Q: The target is a DUF3887 domain-containing protein from Uliginosibacterium: MRKWIALLALACLLGACTPPVNPDEAEHAVPAFHLAMIEGDFAGIYQRAAPALREAQAQAEFVAGLQKIRARLGEVRGAERMTTTVDGRRATLTYITAYANGAAREEFVIVQEEGQAPQLLRYRLLEPQIP

The starting binder is a nanobody, numbered sequentially along its chain: QVQLQESGGGLVQAGGSLRLSCAASGYTISNFILGWYRQAPGKEREFVAAIASEGSTVYADSVKGRFTISRDNAKNTVYLQMNSLKPEDTAVYYCAAFSDSDTLDSYWGQGTQVTVSS

Predicted complex (target, then binder):
Amino acid sequence: MRKWIALLALACLLGACTPPVNPDEAEHAVPAFHLAMIEGDFAGIYQRAAPALREAQAQAEFVAGLQKIRARLGEVRGAERMTTTVDGRRATLTYITAYANGAAREEFVIVQEEGQAPQLLRYRLLEPQIP
Amino acid sequence: QVQLQESGGGLVQAGGSLRLSCAASGYTISNFILGWYRQAPGKEREFVAAIASEGSTVYADSVKGRFTISRDNAKNTVYLQMNSLKPEDTAVYYCAAFSDSDTLDSYWGQGTQVTVSS
Repeated sequence: MRKWIALLALACLLGACTPPVNPDEAEHAVPAFHLAMIEGDFAGIYQRAAPALREAQAQAEFVAGLQKIRARLGEVRGAERMTTTVDGRRATLTYITAYANGAAREEFVIVQEEGQAPQLLRYRLLEPQIP
Repeated sequence: QVQLQESGGGLVQAGGSLRLSCAASGYTISNFILGWYRQAPGKEREFVAAIASEGSTVYADSVKGRFTISRDNAKNTVYLQMNSLKPEDTAVYYCAAFSDSDTLDSYWGQGTQVTVSS
């Protein structure tokens, strides 16, 4: 009995158990993003984003993109999740989001590293699908 | 370019129903997000409902369960079925079409009046 417990504990210590991202926790990142958009805290969105996002894009460029969306569309007025796809430590979420002056489809890629909160890896407005 | 024309507005008693239509011309809107907004006198324009090209919908909390947005891409038309109408629904209703993310262009109709009497 002790030998089997020790073998199981050793396998976990060696990192054999790597859990996938929790999609329910990842989905909470979207209301947080929308609240920050309403508040105009675009730099905060960038600062809390995954390191890979910050390495791929300068803060000024990222903030300017979000400012354009906020300026043209206004405050978020409603959002509904369209899809959720989980692949390892990543969740891809798509939303239909309505604003004061417009609507768009949004794509969020959320990554959760072991022991960390979910972080935004990529955000974009989706193009219309061709029927 | 895109021309939007609302129809179906009018006077209705509280508890009644109306169906708004919005026909597009000058461009095919099948790939657009379509929406309805409304503006009452002395108030800011508010969001009512939107529908994506694949049929996903979003509604303002004040109209959920009472209003239904739909689209008919073959007719280049969006609809708003309004049931259980209340006096607070009285407004000018605007149809809107929103293009892809690159341009963030929006197109708006001239509006149709809906008046709900008590």

How does it sit?

A: Every structure and binding outcome here is a computed prediction, with no assay behind it. The binder's framework contributes Tyr37, Arg45, Phe47 and Trp108, which meet target Arg77 and the stretch from Ala98 to Gly102. In CDR1, Ile33 rests on target Ala103 and Ala104. In CDR2, Val58 lies across the target's strands and Glu54 pairs with target Arg105. In CDR3, Leu104 leans against a target helix.

Q: What does p.Val58Ser + p.Phe98Leu + p.Leu104Lys do? Binder Val58 covers target Gly78 to Glu80 and Ile96, Phe98 meets target Gly102 and Ala103, and Leu104 touches target Ile69, Arg72 and Leu73.

A: It gives a far poorer predicted binder, so the start remains the reference, the best design so far. No reliable pose emerges. Shrinking two hydrophobic side chains and charging a third probably weakens the packing, though their effects can't be separated.

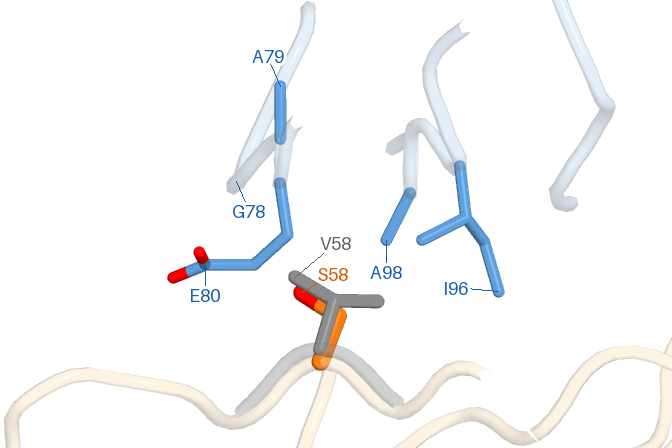
Binder p.Val58Ser is overlaid on the earlier pose, old side chain gray and new orange, with target Gly78 to Glu80, Ile96 and Ala98 in blue. In every panel, a dashed line is a polar contact in that particular model; only those that persist from model to model count as bonds in the text.

Q: And p.Asn31Tyr + p.Ile33Phe + p.Ser106Val? Binder Asn31 touches target Pro131, Ile33 covers the two target alanines, and Ser106 has no steady partner.

A: This is expected to hurt badly. Tyr31 meets target Ile130, Phe33 spreads onto target Ile96 and Arg105, and Val106 grazes target Leu73 and Asn101. Binder Glu54 leaves target Met82, so the rings may be displacing their neighbours.

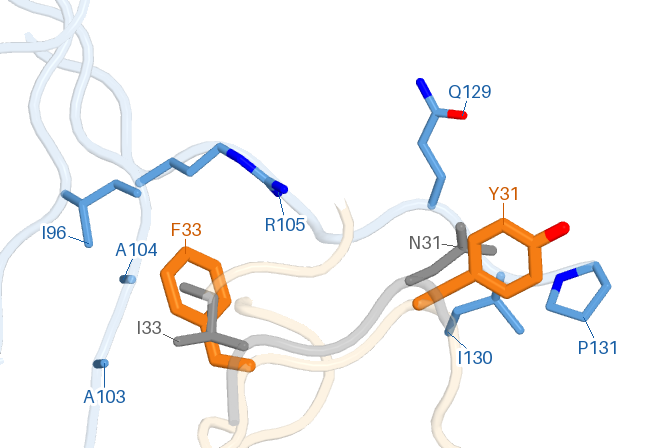
Binder p.Ile33Phe + p.Asn31Tyr appears with target Ile96, Ala103 to Arg105 and Gln129 to Pro131.

Q: What about p.Ser99Gly, where the serine makes no lasting contact?

A: It is expected to help, and becomes the reference. Gly99 only brushes target Pro128, but hydrogen bonds appear from binder Ser53 to target Arg105, and from binder Ser101 to target Glu127 and the Leu126 backbone. Glycine's flexibility may let CDR3 settle better.

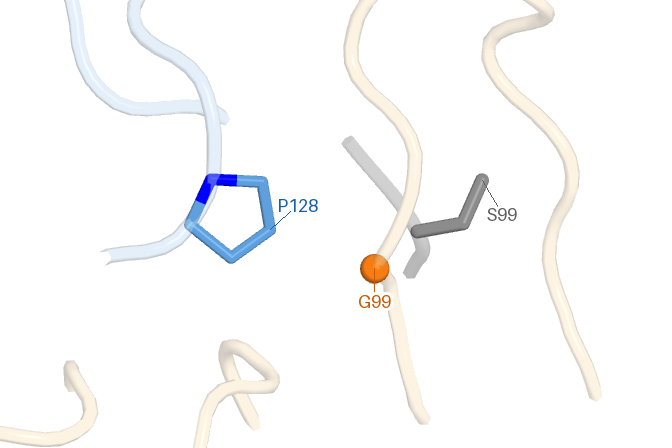
Binder p.Ser99Gly is shown beside target Pro128.

Q: How does p.Ile33Thr fare, over target Ala103 and Ala104?

A: Predicted binding is about level, so the reference stays. Thr33 keeps target Ala103 and hydrogen-bonds to target Glu127, but the bonds gained in the previous step vanish, perhaps cancelling the benefit.

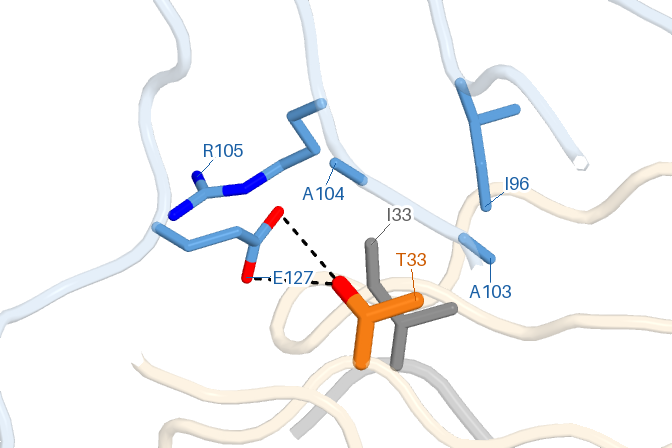
Binder p.Ile33Thr sits among target Ile96, Ala103 to Arg105 and Glu127.

Q: What of p.Asn31Val + p.Glu54Trp + p.Ser56Val + p.Asp100Lys? Binder Asn31 now touches target Pro128 and Ile130, Glu54 rests on target Met82, Ser56 skims target Met82 and Ile96, and Asp100 lies near the like-charged target Glu127.

A: The variant is a much poorer predicted binder, with no dependable pose. Lysine should relieve the repulsion, so added bulk in CDR2 is a plausible but unproven cause.

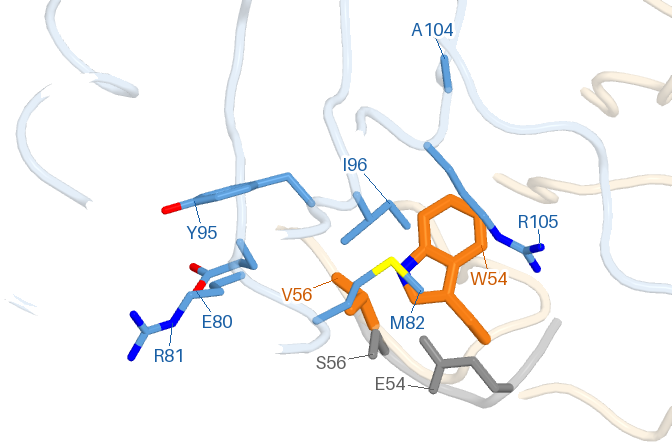
Binder p.Glu54Trp + p.Ser56Val is overlaid on the earlier pose near target Met82, Ile96 and Arg105.

Q: And p.Glu54Asp + p.Ser56Gly + p.Val58Ile, in the CDR2 stretch facing target Met82, Ile96 and Gly78 to Glu80?

A: The prediction hardly moves, and nothing is kept. Ile58 holds valine's partners, Gly56 skims the same surface as serine, and Asp54 just reaches target Arg105. Another branched hydrophobe seems acceptable at binder position 58.

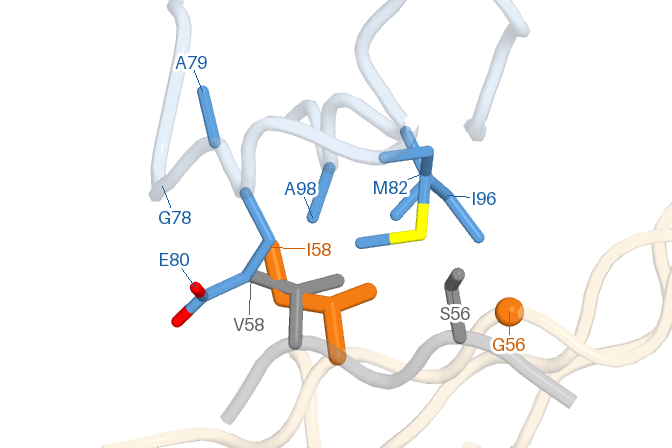
Binder p.Val58Ile + p.Ser56Gly faces target Gly78 to Glu80, Met82 and Ile96.

Q: What comes of p.Ile33Thr + p.Ser56Gly + p.Asp100Tyr + p.Tyr107Trp? Binder Ile33, Ser56 and Asp100 sit as before, and Tyr107 has no stable contact.

A: This is a better predicted binder and the new reference. Tyr100 lies against target Leu73, Ala103, Ala104, Leu125 and Glu127, hydrogen-bonding to the target backbone at Ala103 and Pro128. Thr33 bonds to target Glu127, Trp107 covers target Ile130 and Pro131, and Gly56 stays peripheral. Less repulsion and more packing on the target's tail may help, but no edit earns the credit alone.

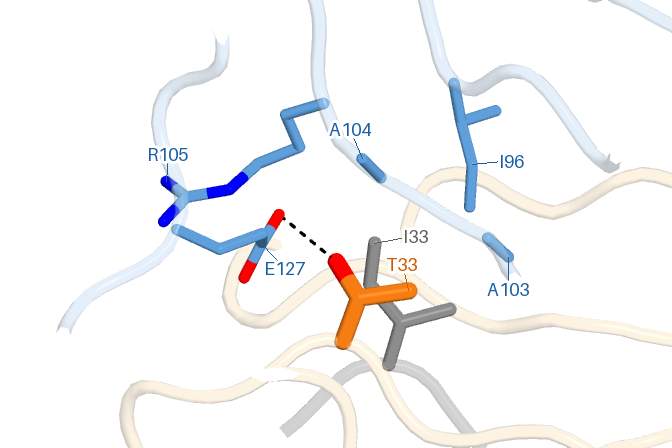
Binder p.Ile33Thr is drawn with target Ala103 to Arg105 and Glu127.

Q: What about p.Asn31Asp + p.Leu34Ala + p.Trp107Tyr? Binder Asn31 grazes target Arg105, Glu127 and Pro128, Leu34 has no steady target partner, and Trp107 covers the tail.

A: No real change is predicted, and the reference holds. Asp31 stays marginal and Ala34 uninvolved. Tyr107 loses target Pro131 but keeps Ile130, which binder Val2 also reaches, possibly compensating.

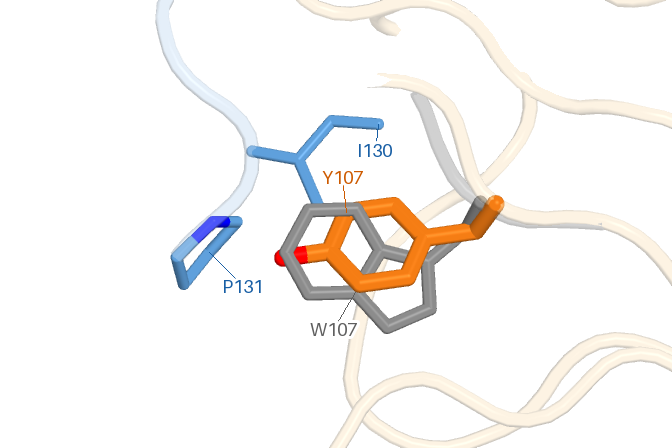
Binder p.Trp107Tyr appears beside target Ile130 and Pro131.

Q: And p.Ala97Glu, where alanine lightly touches target Ile130?

A: That edit alone is expected to hurt greatly, and leaves the pose uncertain. A long, charged side chain probably lacks room at the base of CDR3.

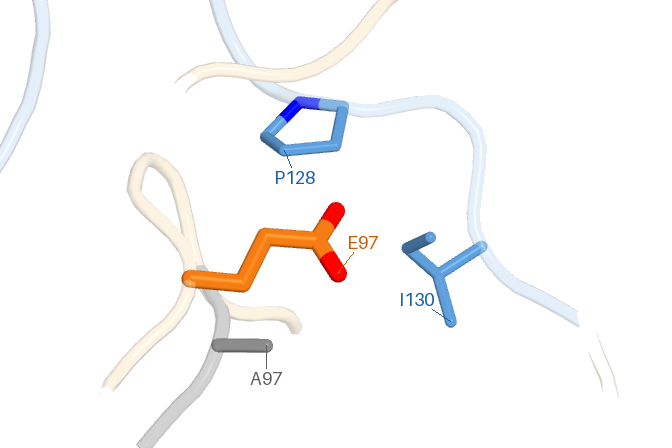
Binder p.Ala97Glu is shown with target Pro128 and Ile130.

Q: What happens with p.Thr33Ile + p.Tyr100Asp + p.Trp107Tyr, reverting the residues that hold target Ala103, Glu127 and the tail?

A: Predicted binding is roughly unchanged, so the reference stands. Ile33 spans target Ile96 and Ala103 to Arg105, Asp100 again faces target Glu127, and Tyr107 disengages. New hydrogen bonds from binder Asn31 and Ser101 may compensate, but the contacts don't fully explain the tie. None of the three replaced residues looks indispensable.

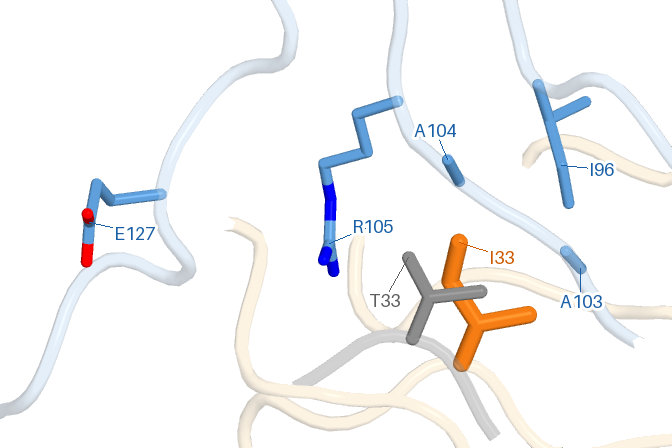
Binder p.Thr33Ile lies among target Ile96, Ala103 to Arg105 and Glu127.

Q: How about p.Thr33Asn + p.Ile51Leu + p.Tyr100Trp? Binder Thr33 and Tyr100 share target Ala103 and Glu127, while Ile51 brushes target Ile96.

A: It makes a poorer predicted binder. Asn33 bonds to the target's Ala103 backbone instead of Glu127, and Leu51 loses touch. Trp100 meets target Glu127 and Ile130 without tyrosine's hydrogen bonds, suggesting that the larger ring fits less well.

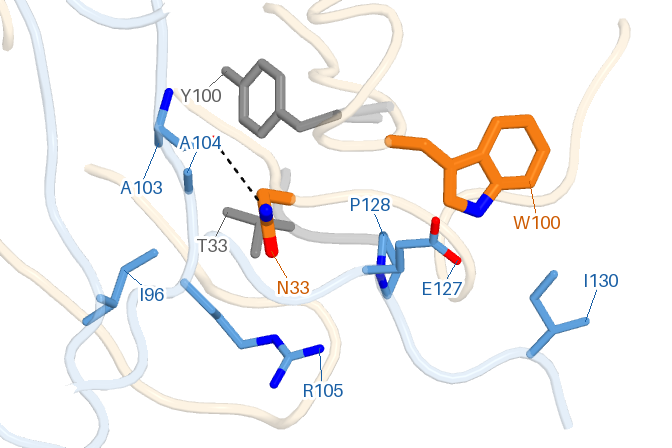
Binder p.Tyr100Trp + p.Thr33Asn is drawn with target Ala103, Glu127, Pro128 and Ile130.

Q: And p.Glu54Asp + p.Gly99Ser + p.Tyr100Asp? Binder Glu54 contacts target Met82 and Arg105, Gly99 skims the tail, and Tyr100 bridges the target's helix, strand and tail.

A: The step is expected to hurt. Asp54 keeps the salt bridge to target Arg105, Ser99 grazes the tail, and Asp100 retains only target Glu127. Both aspartates appear in earlier ties, which points tentatively to the loss of glycine.

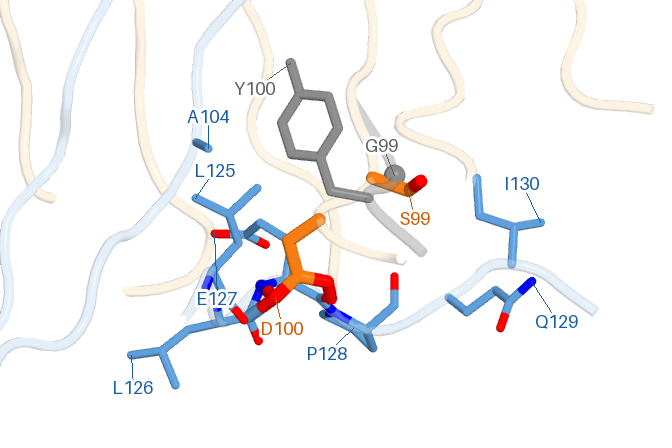
Binder p.Tyr100Asp + p.Gly99Ser appears with target Ala104 and Leu125 to Ile130.

Q: What does p.Phe32Met + p.Ser101Asn + p.Asp102Gln do? Binder Phe32 covers target Pro128 to Ile130, Ser101 touches target Gln129, and Asp102 has a backbone hydrogen bond to target Lys68.

A: It is expected to help, and is carried forward as the reference. Met32 rests on target Pro128, Asn101 reaches target Ile130, and Gln102 keeps the backbone bond. Further backbone bonds join binder Asn31 to target Arg105 and binder Tyr100 to target Ile130. Together the edits may align the loops better with the tail.

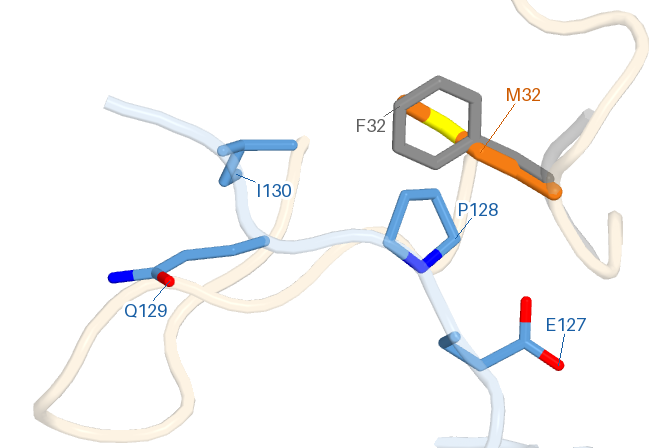
Binder p.Phe32Met sits beside target Glu127 to Ile130.

Q: What of p.Ser53Trp + p.Gly56Tyr + p.Gln102Arg? Binder Ser53 bonds to target Arg105, Gly56 skims target Met82 and Ile96, and Gln102 holds target Lys68.

A: A far poorer predicted binder results, with no trustworthy pose. Large rings may crowd CDR2 against the strands, and arginine could be repelled by target Lys68.

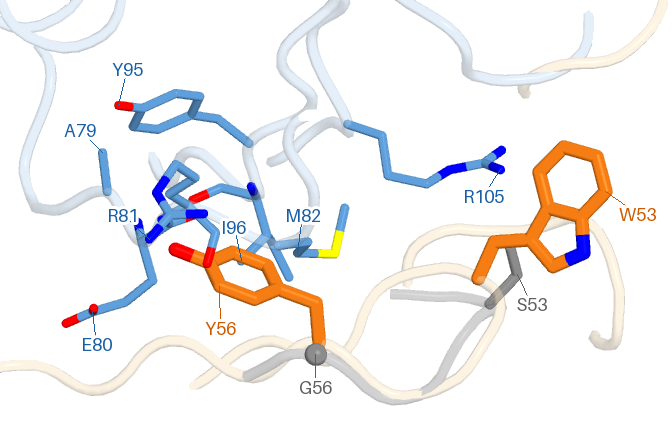
Binder p.Gly56Tyr + p.Ser53Trp is overlaid on the earlier pose near target Met82, Ile96 and Arg105.

Q: And p.Thr33Tyr + p.Thr103Asp + p.Trp107Val? Binder Thr33 bonds to target Glu127, Thr103 bonds through its backbone to target Arg72, and Trp107 covers target Ile130 and Pro131.

A: This is expected to hurt severely. Tyr33 spreads over the target's strands without bonding to Glu127, while Asp103 and Val107 lose steady contact. The hold on both helix and tail probably loosens.

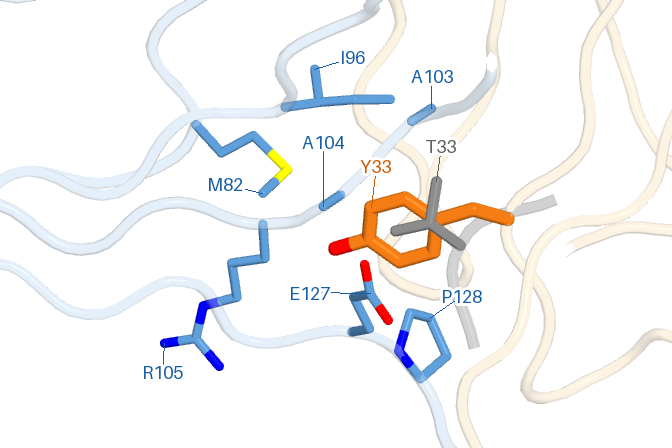
Binder p.Thr33Tyr is shown with target Ile96, Ala103 to Arg105, Glu127 and Pro128.

Q: Which design comes out best?

A: The one carrying p.Phe32Met + p.Ile33Thr + p.Ser56Gly + p.Ser99Gly + p.Asp100Tyr + p.Ser101Asn + p.Asp102Gln + p.Tyr107Trp, a far better predicted binder than the start, with a confidently modelled interface: QVQLQESGGGLVQAGGSLRLSCAASGYTISNMTLGWYRQAPGKEREFVAAIASEGGTVYADSVKGRFTISRDNAKNTVYLQMNSLKPEDTAVYYCAAFGYNQTLDSWWGQGTQVTVSS

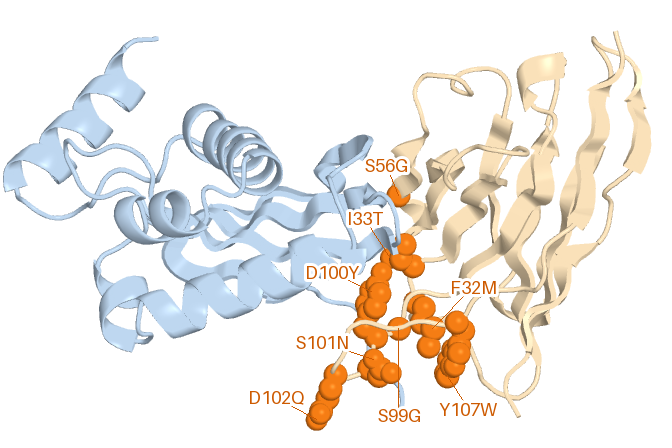
The whole complex shows the target in pale blue and the binder in pale orange, with side chains changed from the start as orange spheres.

Q: What does this target want from a binder?

A: The predictions favor keeping the framework contacts and hydrophobic side chains at binder positions 58, 98 and 104, against the target's strands and helix. Binder Gly99 is the only gain traced to a single edit. In the best design, binder Thr33, Tyr100 and Trp107 engage the tail, helped by Met32 and Asn101, although the original trio at 33, 100 and 107 can do about as well. Near target Arg105 and Met82, the models favor small binder residues at 53 and 56 and an acid at 54.

They disfavor glutamate at binder position 97 and, judging only from combined edits, aromatic rings at 33, 53, 54 and 56.